Researcher: The target is D-dopachrome decarboxylase from Dermanyssoidea: MPLCVLRTNLRHSAFGEDFHRLFSKCVADALNKPHEKVTVVLENEANMSRGGSKESTVWLTIESVGVFSAEKNKQISQTLRAHLRNLILVPENRVVITLRDLPKDELV

The starting nanobody, numbered sequentially along its chain, is: QVQLVESGGGLVQAGGSLRLSCAASGFTSSNFTIAWYRQAPGKEREWVAAIQLGEGRTKYADSVKGRFTISRDNAKNTVYLQMNSLKPEDTAVYYCYVYALKHYWGQGTQVTVSA

Folding the sequences together gives this model.
């Protein structure tokens, strides 16, 4: 069950009405998990920066069971950066992704 | 069903201009992002520019910034890519693209820029 928190300084208006449906599908496909098991929290209009710049930025955190490895993480991050560029127009080099593998016992 | 049809490709001399069109249909929402990609022979497909239809925000690859302009005509459901100051390295097949639960690609239109 992927748990996603997307933090960004983008305004509410930068997100289309379909964003949650589209982005959760992007995550599901990237992780090979059921779409209905993906949870997304959007924290927009955050006071944040990257490299000292307040330009458009995303910090995406994903926790999930049994889908992360060094090899898979490279492909997952490339895929999700491309999707975020296409969905909300954030440059790939301003997307920070942290991936946390959860023990099966800790997702209840 | 989403359908994308590109047009406007052709042969042009370096320094010239072309305008590509992407006619889009089958959307149930006005909030999609439509992107242009290009693929030169023997190279990987490269993102060029995109426009978010709802807010109208645009972004460009560094290689085309200042030369290409993406725009839309709401009444015609059409996205345009105005390409100015064309260079031989802009030679490629140009595709429009949208993600709407699936990857939708147009058929592509050839742009050839001669020296």
């Amino acid at each position: 069950m992927p748990l996603c928190v997307l933090r960004t300084n983008l305004r509410h208006s930068a997100f289309g009405e379909d964003f949650h449906r589209l982005f959760s599908k992007c995550v599901a496909d990237a992780l090979n998990k059921p779409h209905e098991k993906v949870t997304v929290v959007l924290e927009n209009e955050a006071n944040m920066s990257r490299g000292g710049s307040k330009e458009s930025t995303v910090w995406l955190t994903i926790e999930s069971v049994g889908v992360f490895s060094a090899e898979k993480n490279k492909q997952i991050s490339q895929t999700l950066r491309a999707h975020l560029r296409n969905l909300i127009l954030v440059p790939e080099n301003r997307v920070v992704i942290t991936l946390r593998d959860l023990p099966k016992d800790e997702l209840v | 069903q989403v359908q994308l049809v590109e047009s406007g490709g052709g042969l042009v001399q370096a320094g010239g201009s072309l305008r590509l069109s992407c006619a889009a249909s089958g959307f149930t929402s006005s909030n999609f992002t439509i992107a242009w990609y290009r693929q030169a022979p023997g190279k990987e497909r490269e993102w060029v520019a995109a426009i978010q239809l709802g807010e109208g925000r645009t972004k460009y690859a560094d290689s085309v910034k200042g030369r290409f302009t993406i725009s839309r005509d709401n009444a015609k459901n059409t996205v345009y890519l105005q390409m100015n100051s064309l260079k031989p390295e802009d030679t490629a097949v140009y595709y429009c693209y949208v993600y709407a639960l699936k990857h939708y690609w147009g058929q592509g239109t050839q742009v050839t820029v001669s020296a």

Modeller: Every structure and binding effect here is a computer prediction, not a measurement.

Researcher: After N31Q, does the binder attach to the target better than before?

Modeller: No, it is predicted to attach about as before. In CDR1, Asn31 rests against the target's Gly16. The longer glutamine also reaches Glu17 in that target loop, to no evident benefit, so the starting design remains the current lead.

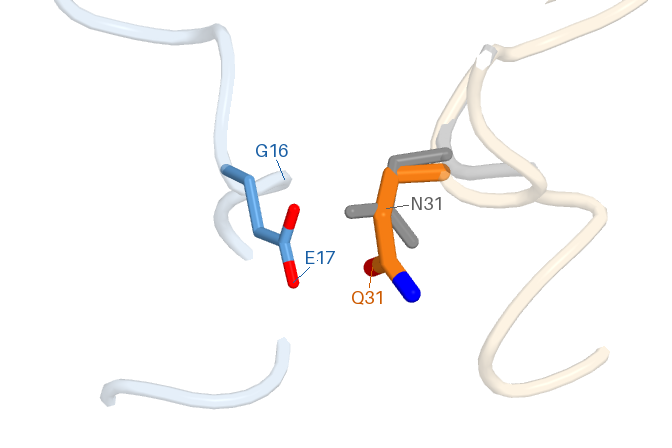
N31Q is shown with the old side chain gray, the new one orange and target Gly16 and Glu17 blue. Dashes in these pictures mark polar contacts in a single prediction; some don't hold up in repeat predictions, and the text doesn't count them.

Researcher: Does N31D make it stick better?

Modeller: No, predicted binding stays roughly where it was. Asp31 hydrogen-bonds to the backbone of target Glu17, and binder Ser29 gains a bond to target Asp18. However, the new negative charge sits near those same acidic residues, which may cancel the gain. The edit is not kept.

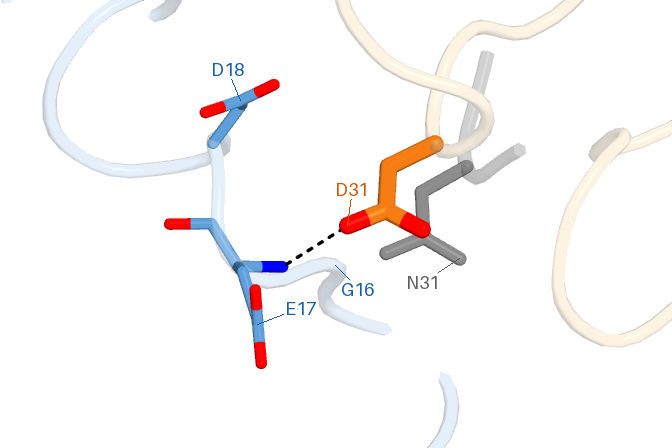
N31D is shown beside target Gly16, Glu17 and Asp18.

Researcher: Would N31G/A50T/Y99F give a stronger or weaker binder?

Modeller: Much weaker, by prediction. In the current lead, Tyr99 of CDR3 lies against target Leu22, Cys26 and His83, while Ala50 of CDR2 grazes target Leu89. This candidate cannot be placed reliably on the target, and none of its edits can be blamed individually.

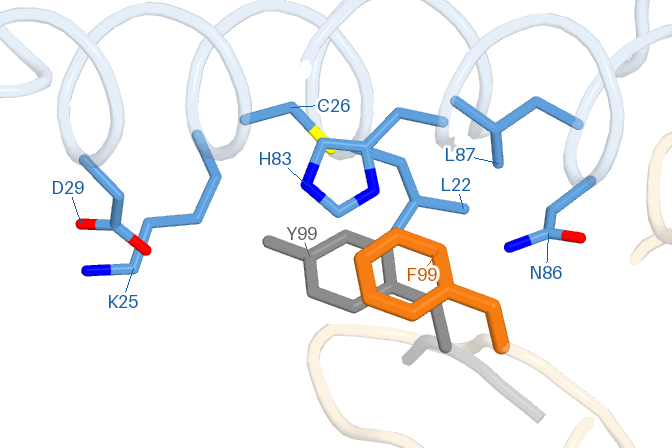
Y99F is shown among target residues including Leu22, Cys26 and His83.

Researcher: What happens to binding with R57F?

Modeller: It is predicted to deteriorate. Arg57 in CDR2 hydrogen-bonds to the backbone of target Ile88 and leans on Leu89. Phenylalanine cannot donate that bond and meets target Ala14 instead. Binder Glu55 also loses its bond to target Ser13, and a new one from binder Ser29 to target Asp18 apparently fails to compensate.

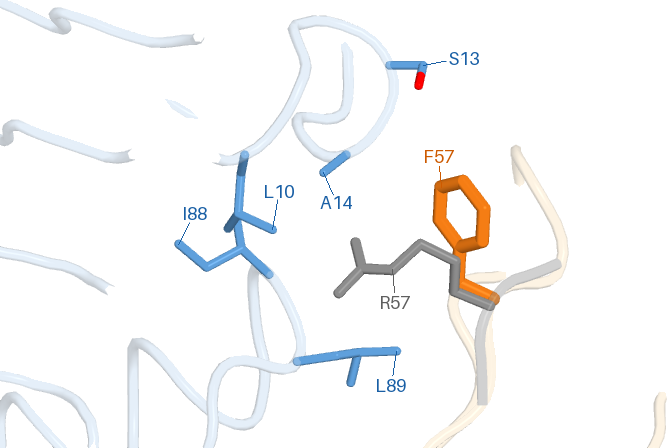
R57F is shown near target Ser13, Ala14, Ile88 and Leu89.

Researcher: Is H103Y good or bad news for binding?

Modeller: Bad news: predicted binding suffers greatly. His103 in CDR3 only brushes target His83, yet with tyrosine no dependable binding arrangement emerges. The larger ring may not fit, but so light a contact does not explain the loss.

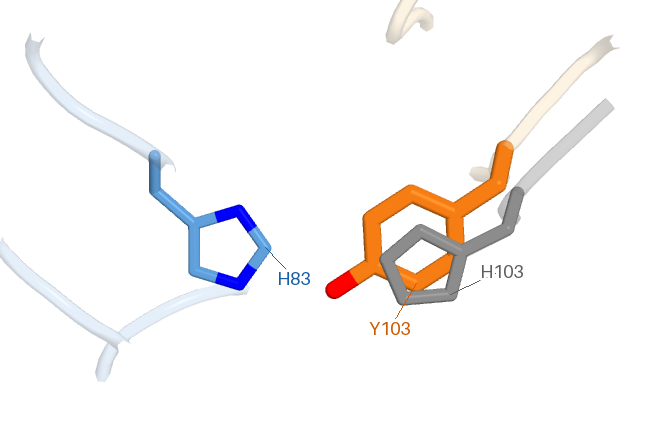
H103Y is shown beside target His83.

Researcher: After E55Y/A100V/L101T, does the binder attach better?

Modeller: No, it is expected to attach far less well. Glu55 in CDR2 hydrogen-bonds to target Ser13. In CDR3, Ala100 skims target Leu22, and Leu101 covers target Arg21, Leu22 and Lys25. With these binder residues replaced together, placement becomes uncertain and the causes cannot be separated.

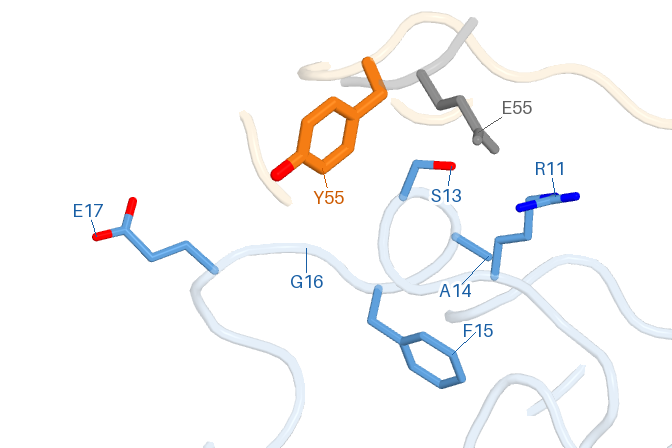
E55Y is shown near target Arg11, Ser13 and Ala14.

Researcher: Does L101G improve its grip on the target?

Modeller: No, modelled binding hardly moves. Glycine gives up most of leucine's contact with the target helix carrying Arg21, Leu22 and Lys25, and binder Arg57 stops leaning on target Leu89. New hydrogen bonds, from binder Glu55 to the target's Ala14 backbone and binder Tyr97 to target Asn86, may offset that. The starting design is still the current lead.

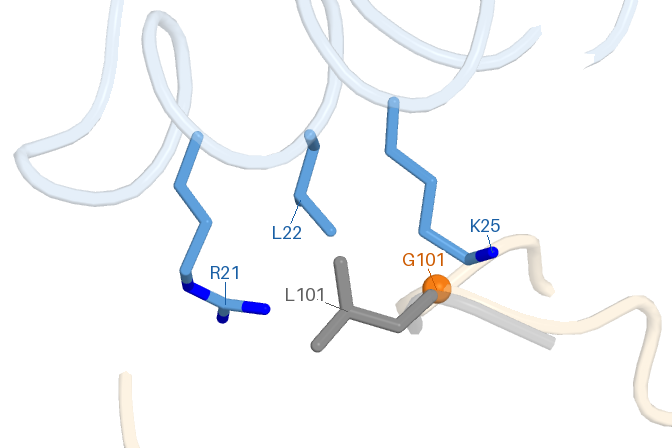
L101G is shown with target Arg21, Leu22 and Lys25.

Researcher: Would you call the Y99L candidate stronger or weaker?

Modeller: Stronger, in the prediction, and it becomes the current lead. Leucine keeps tyrosine's contact with target His83 but trades Leu22 and Cys26 for Asn86 and Leu87. A smaller, branched hydrophobic side chain may fit that helix better. Elsewhere, binder Asn31 gains a hydrogen bond to the target's Phe15 backbone, while binder Thr33 loses one to the Asn86 backbone.

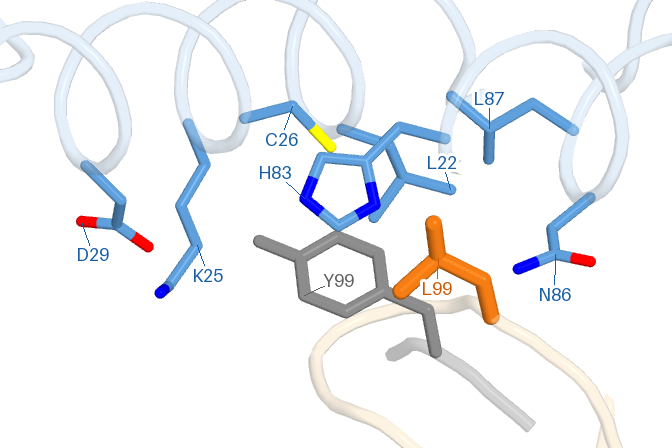
Y99L is shown among target Leu22, Cys26, His83, Asn86 and Leu87.

Researcher: What happens when the current lead also carries R57E/Y97F/L101N?

Modeller: Predicted binding deteriorates sharply, with no trustworthy placement. The edits reverse the charge of Arg57, which bonds to the target backbone at Ile88 and Leu89. They also remove the hydroxyl from CDR3's Tyr97, a hydrogen-bond partner of target Asn86, and put a polar group where Leu101 meets target Arg21 and Leu22. Any of these could contribute.

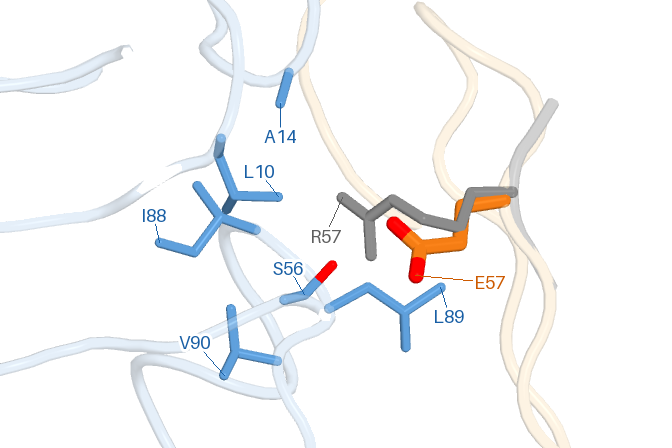
R57E is laid onto the earlier design's pose, near target Ile88 and Leu89.

Researcher: What is the news for binding with T33H/K59P/H103S?

Modeller: Bad: computed binding drops steeply, and the complex is again uncertain. Thr33 in CDR1 touches target Asn86 and bonds to the Leu87 backbone, Lys59 in CDR2 lies along target Leu89 and Pro91, and binder His103 grazes target His83. Histidine might crowd position 33, or proline distort the backbone, but no edit is isolated here.

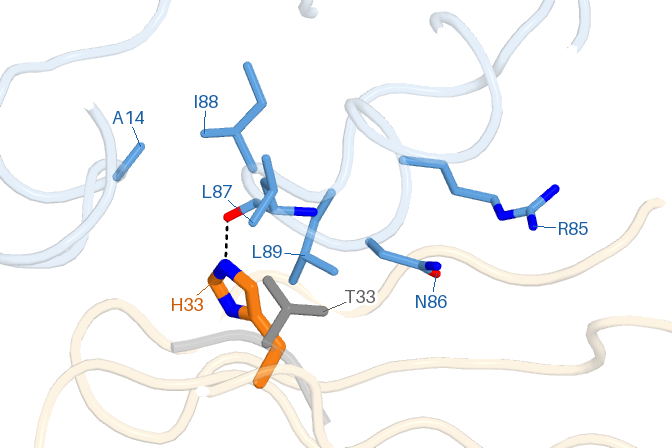
T33H is shown near target Asn86, Leu87, Ile88 and Leu89.

Researcher: Does the binder attach better after Q52H?

Modeller: Yes, it is predicted to attach better, so Q52H joins Y99L in the current lead. At this CDR2 position, histidine preserves glutamine's contact with target Ala14 and the hydrogen bond to its backbone, while dropping contact with target Leu89. The stiffer ring may hold that bond more steadily, though the contacts alone do not explain the gain.

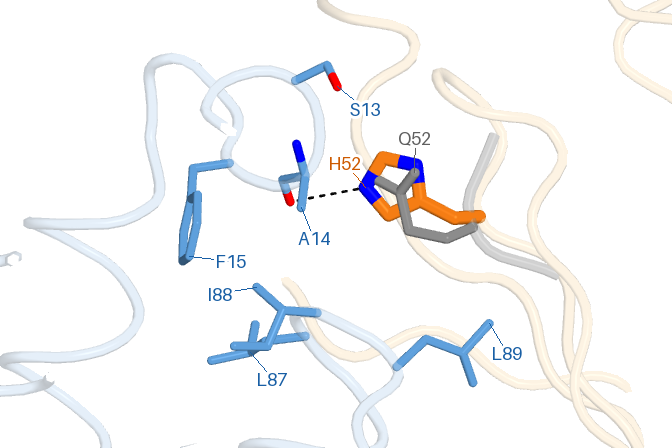
Q52H is shown near target Ala14 and Leu89.

Researcher: Does F32Y/T33V/L101M make it stick better?

Modeller: Yes, predicted binding improves, and all three edits enter the current lead. In CDR1, Phe32 only brushes target Leu22, whereas tyrosine hydrogen-bonds to target Asp18. Val33 gives up threonine's bond to the target's Leu87 backbone but adds Ile88 to its contacts with Asn86 and Leu89, plausibly suiting that largely hydrophobic stretch. Met101 only skims target Arg21 and Leu22. The credit belongs to the set as a whole.

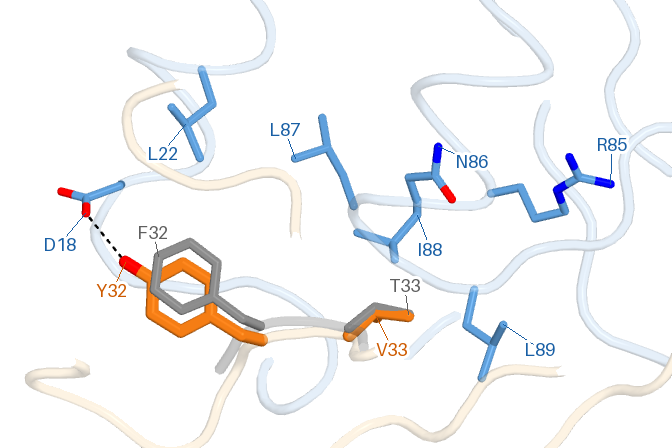
T33V and F32Y are shown with target Asp18, Leu22, Asn86, Ile88 and Leu89.

Researcher: Would E55T make a stronger or weaker binder?

Modeller: Far weaker, as modelled. Glu55 hydrogen-bonds to target Ser13 and the Ala14 backbone, while the shorter, uncharged threonine merely touches Ala14. The binder shifts: its Tyr32 loses the bond to target Asp18, and its Asn31 moves from target Phe15 to Glu17 and Asp18. Glutamate's reach and hydrogen bonds probably help set the orientation.

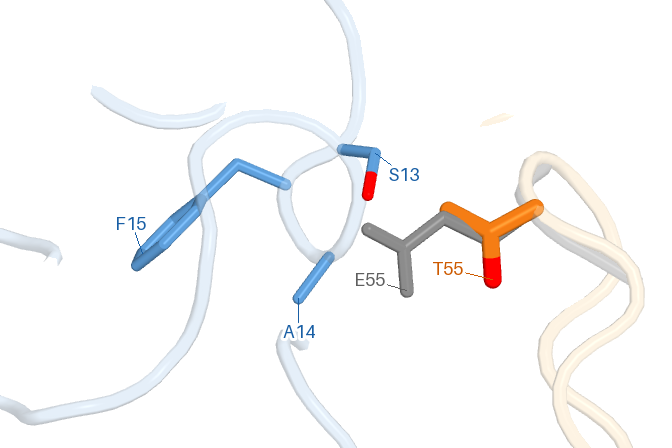
E55T is shown with the old binder laid onto the new pose, beside target Ser13, Ala14 and Phe15.

Researcher: What does T58D do to binding?

Modeller: It is expected to stay level. Threonine and aspartate alike make only glancing contact with target Leu89, suggesting that this CDR2 side chain contributes little. The current lead keeps Thr58.

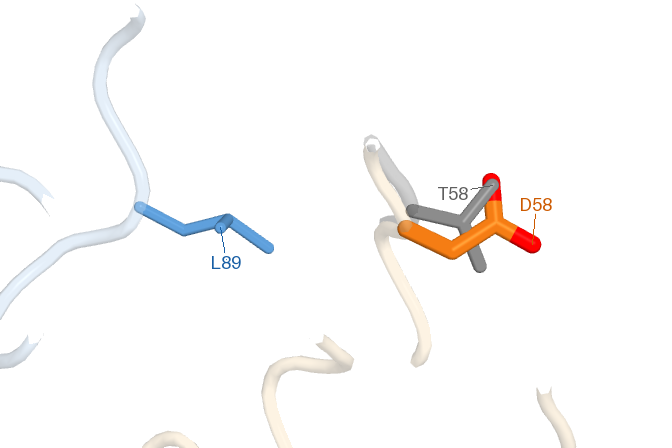
T58D is shown beside target Leu89.

Researcher: Is G54V good or bad news?

Modeller: Good news: predicted binding rises, and the edit joins the current lead. Gly54 in CDR2 has no lasting target contact, and valine just reaches target Ser13. The larger change is in CDR1, where Ser29 gains a backbone-to-backbone hydrogen bond with target Glu17, Ser30 bonds to target Asp18, and Asn31 leaves target Phe15 and Gly16. The benefit may therefore be indirect, perhaps through valine restricting a flexible loop.

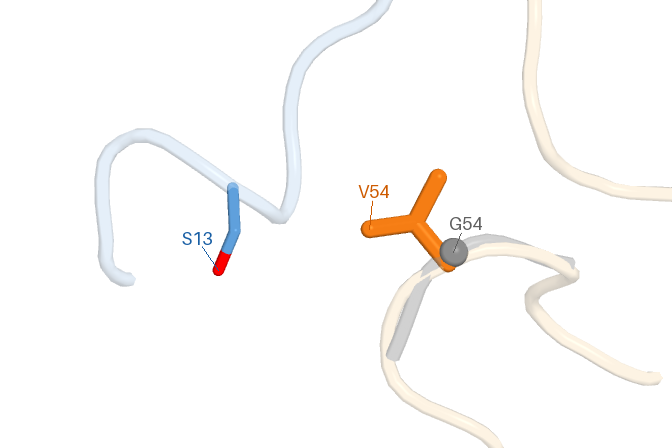
G54V is shown beside target Ser13.

Researcher: After V33S, does the binder attach better?

Modeller: No, it is predicted to attach far less well. Val33 nestles against the target from Asn86 through Leu89, a stretch that small, polar serine scarcely reaches. Binder Ser29, Ser30 and Asn31 also lose hydrogen bonds to target Glu17, Asp18 and Asn86, respectively. Valine's branched bulk, which threonine shares, may support the surrounding loop.

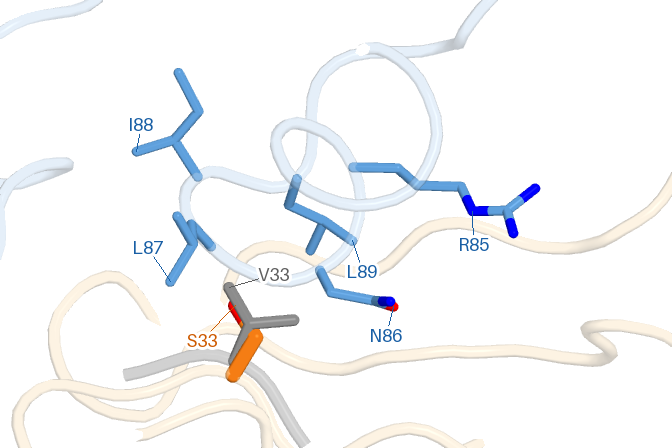
V33S is shown near target Asn86, Leu87, Ile88 and Leu89.

Researcher: Which candidate is best overall?

Modeller: The one carrying F32Y/T33V/Q52H/G54V/Y99L/L101M. It is predicted to bind far better than the start, with a confidently modelled interface.

Its sequence is: QVQLVESGGGLVQAGGSLRLSCAASGFTSSNYVIAWYRQAPGKEREWVAAIHLVEGRTKYADSVKGRFTISRDNAKNTVYLQMNSLKPEDTAVYYCYVLAMKHYWGQGTQVTVSA

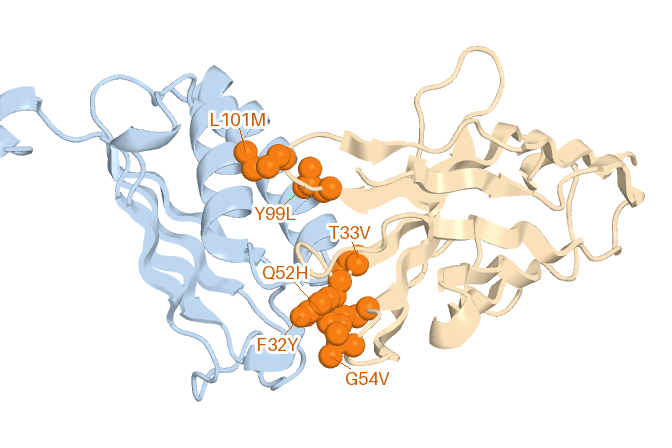
The whole final complex is shown with the target pale blue, the binder pale orange and side chains that differ from the start as orange spheres.

Researcher: What does this target want from a binder?

Modeller: Along the target's His83 to Leu89 stretch, the predictions favor compact hydrophobic side chains: leucine at binder position 99 and valine at 33. Around them, binder Arg57 donates hydrogen bonds to the target backbone. Binder Tyr37 and Tyr97 meet target Asn86, Trp47 meets target Arg85, and Lys59 meets target Leu89 and Pro91, though no candidate tests these individually.

Along the target's Ser13 to Asp18 stretch, they favor hydrogen bonding: a long acceptor such as glutamate at binder position 55, histidine at 52, and the CDR1 serines facing target Glu17 and Asp18. Valine at binder position 54 helps despite little direct contact, while positions 31, 58 and 101 tolerate the single edits tried.

In the binder, the predictions argue against serine at 33, threonine at 55, phenylalanine at 57 and tyrosine at 103. Positions 54 and 103 also suggest that a residue with little target contact can still matter, in either direction.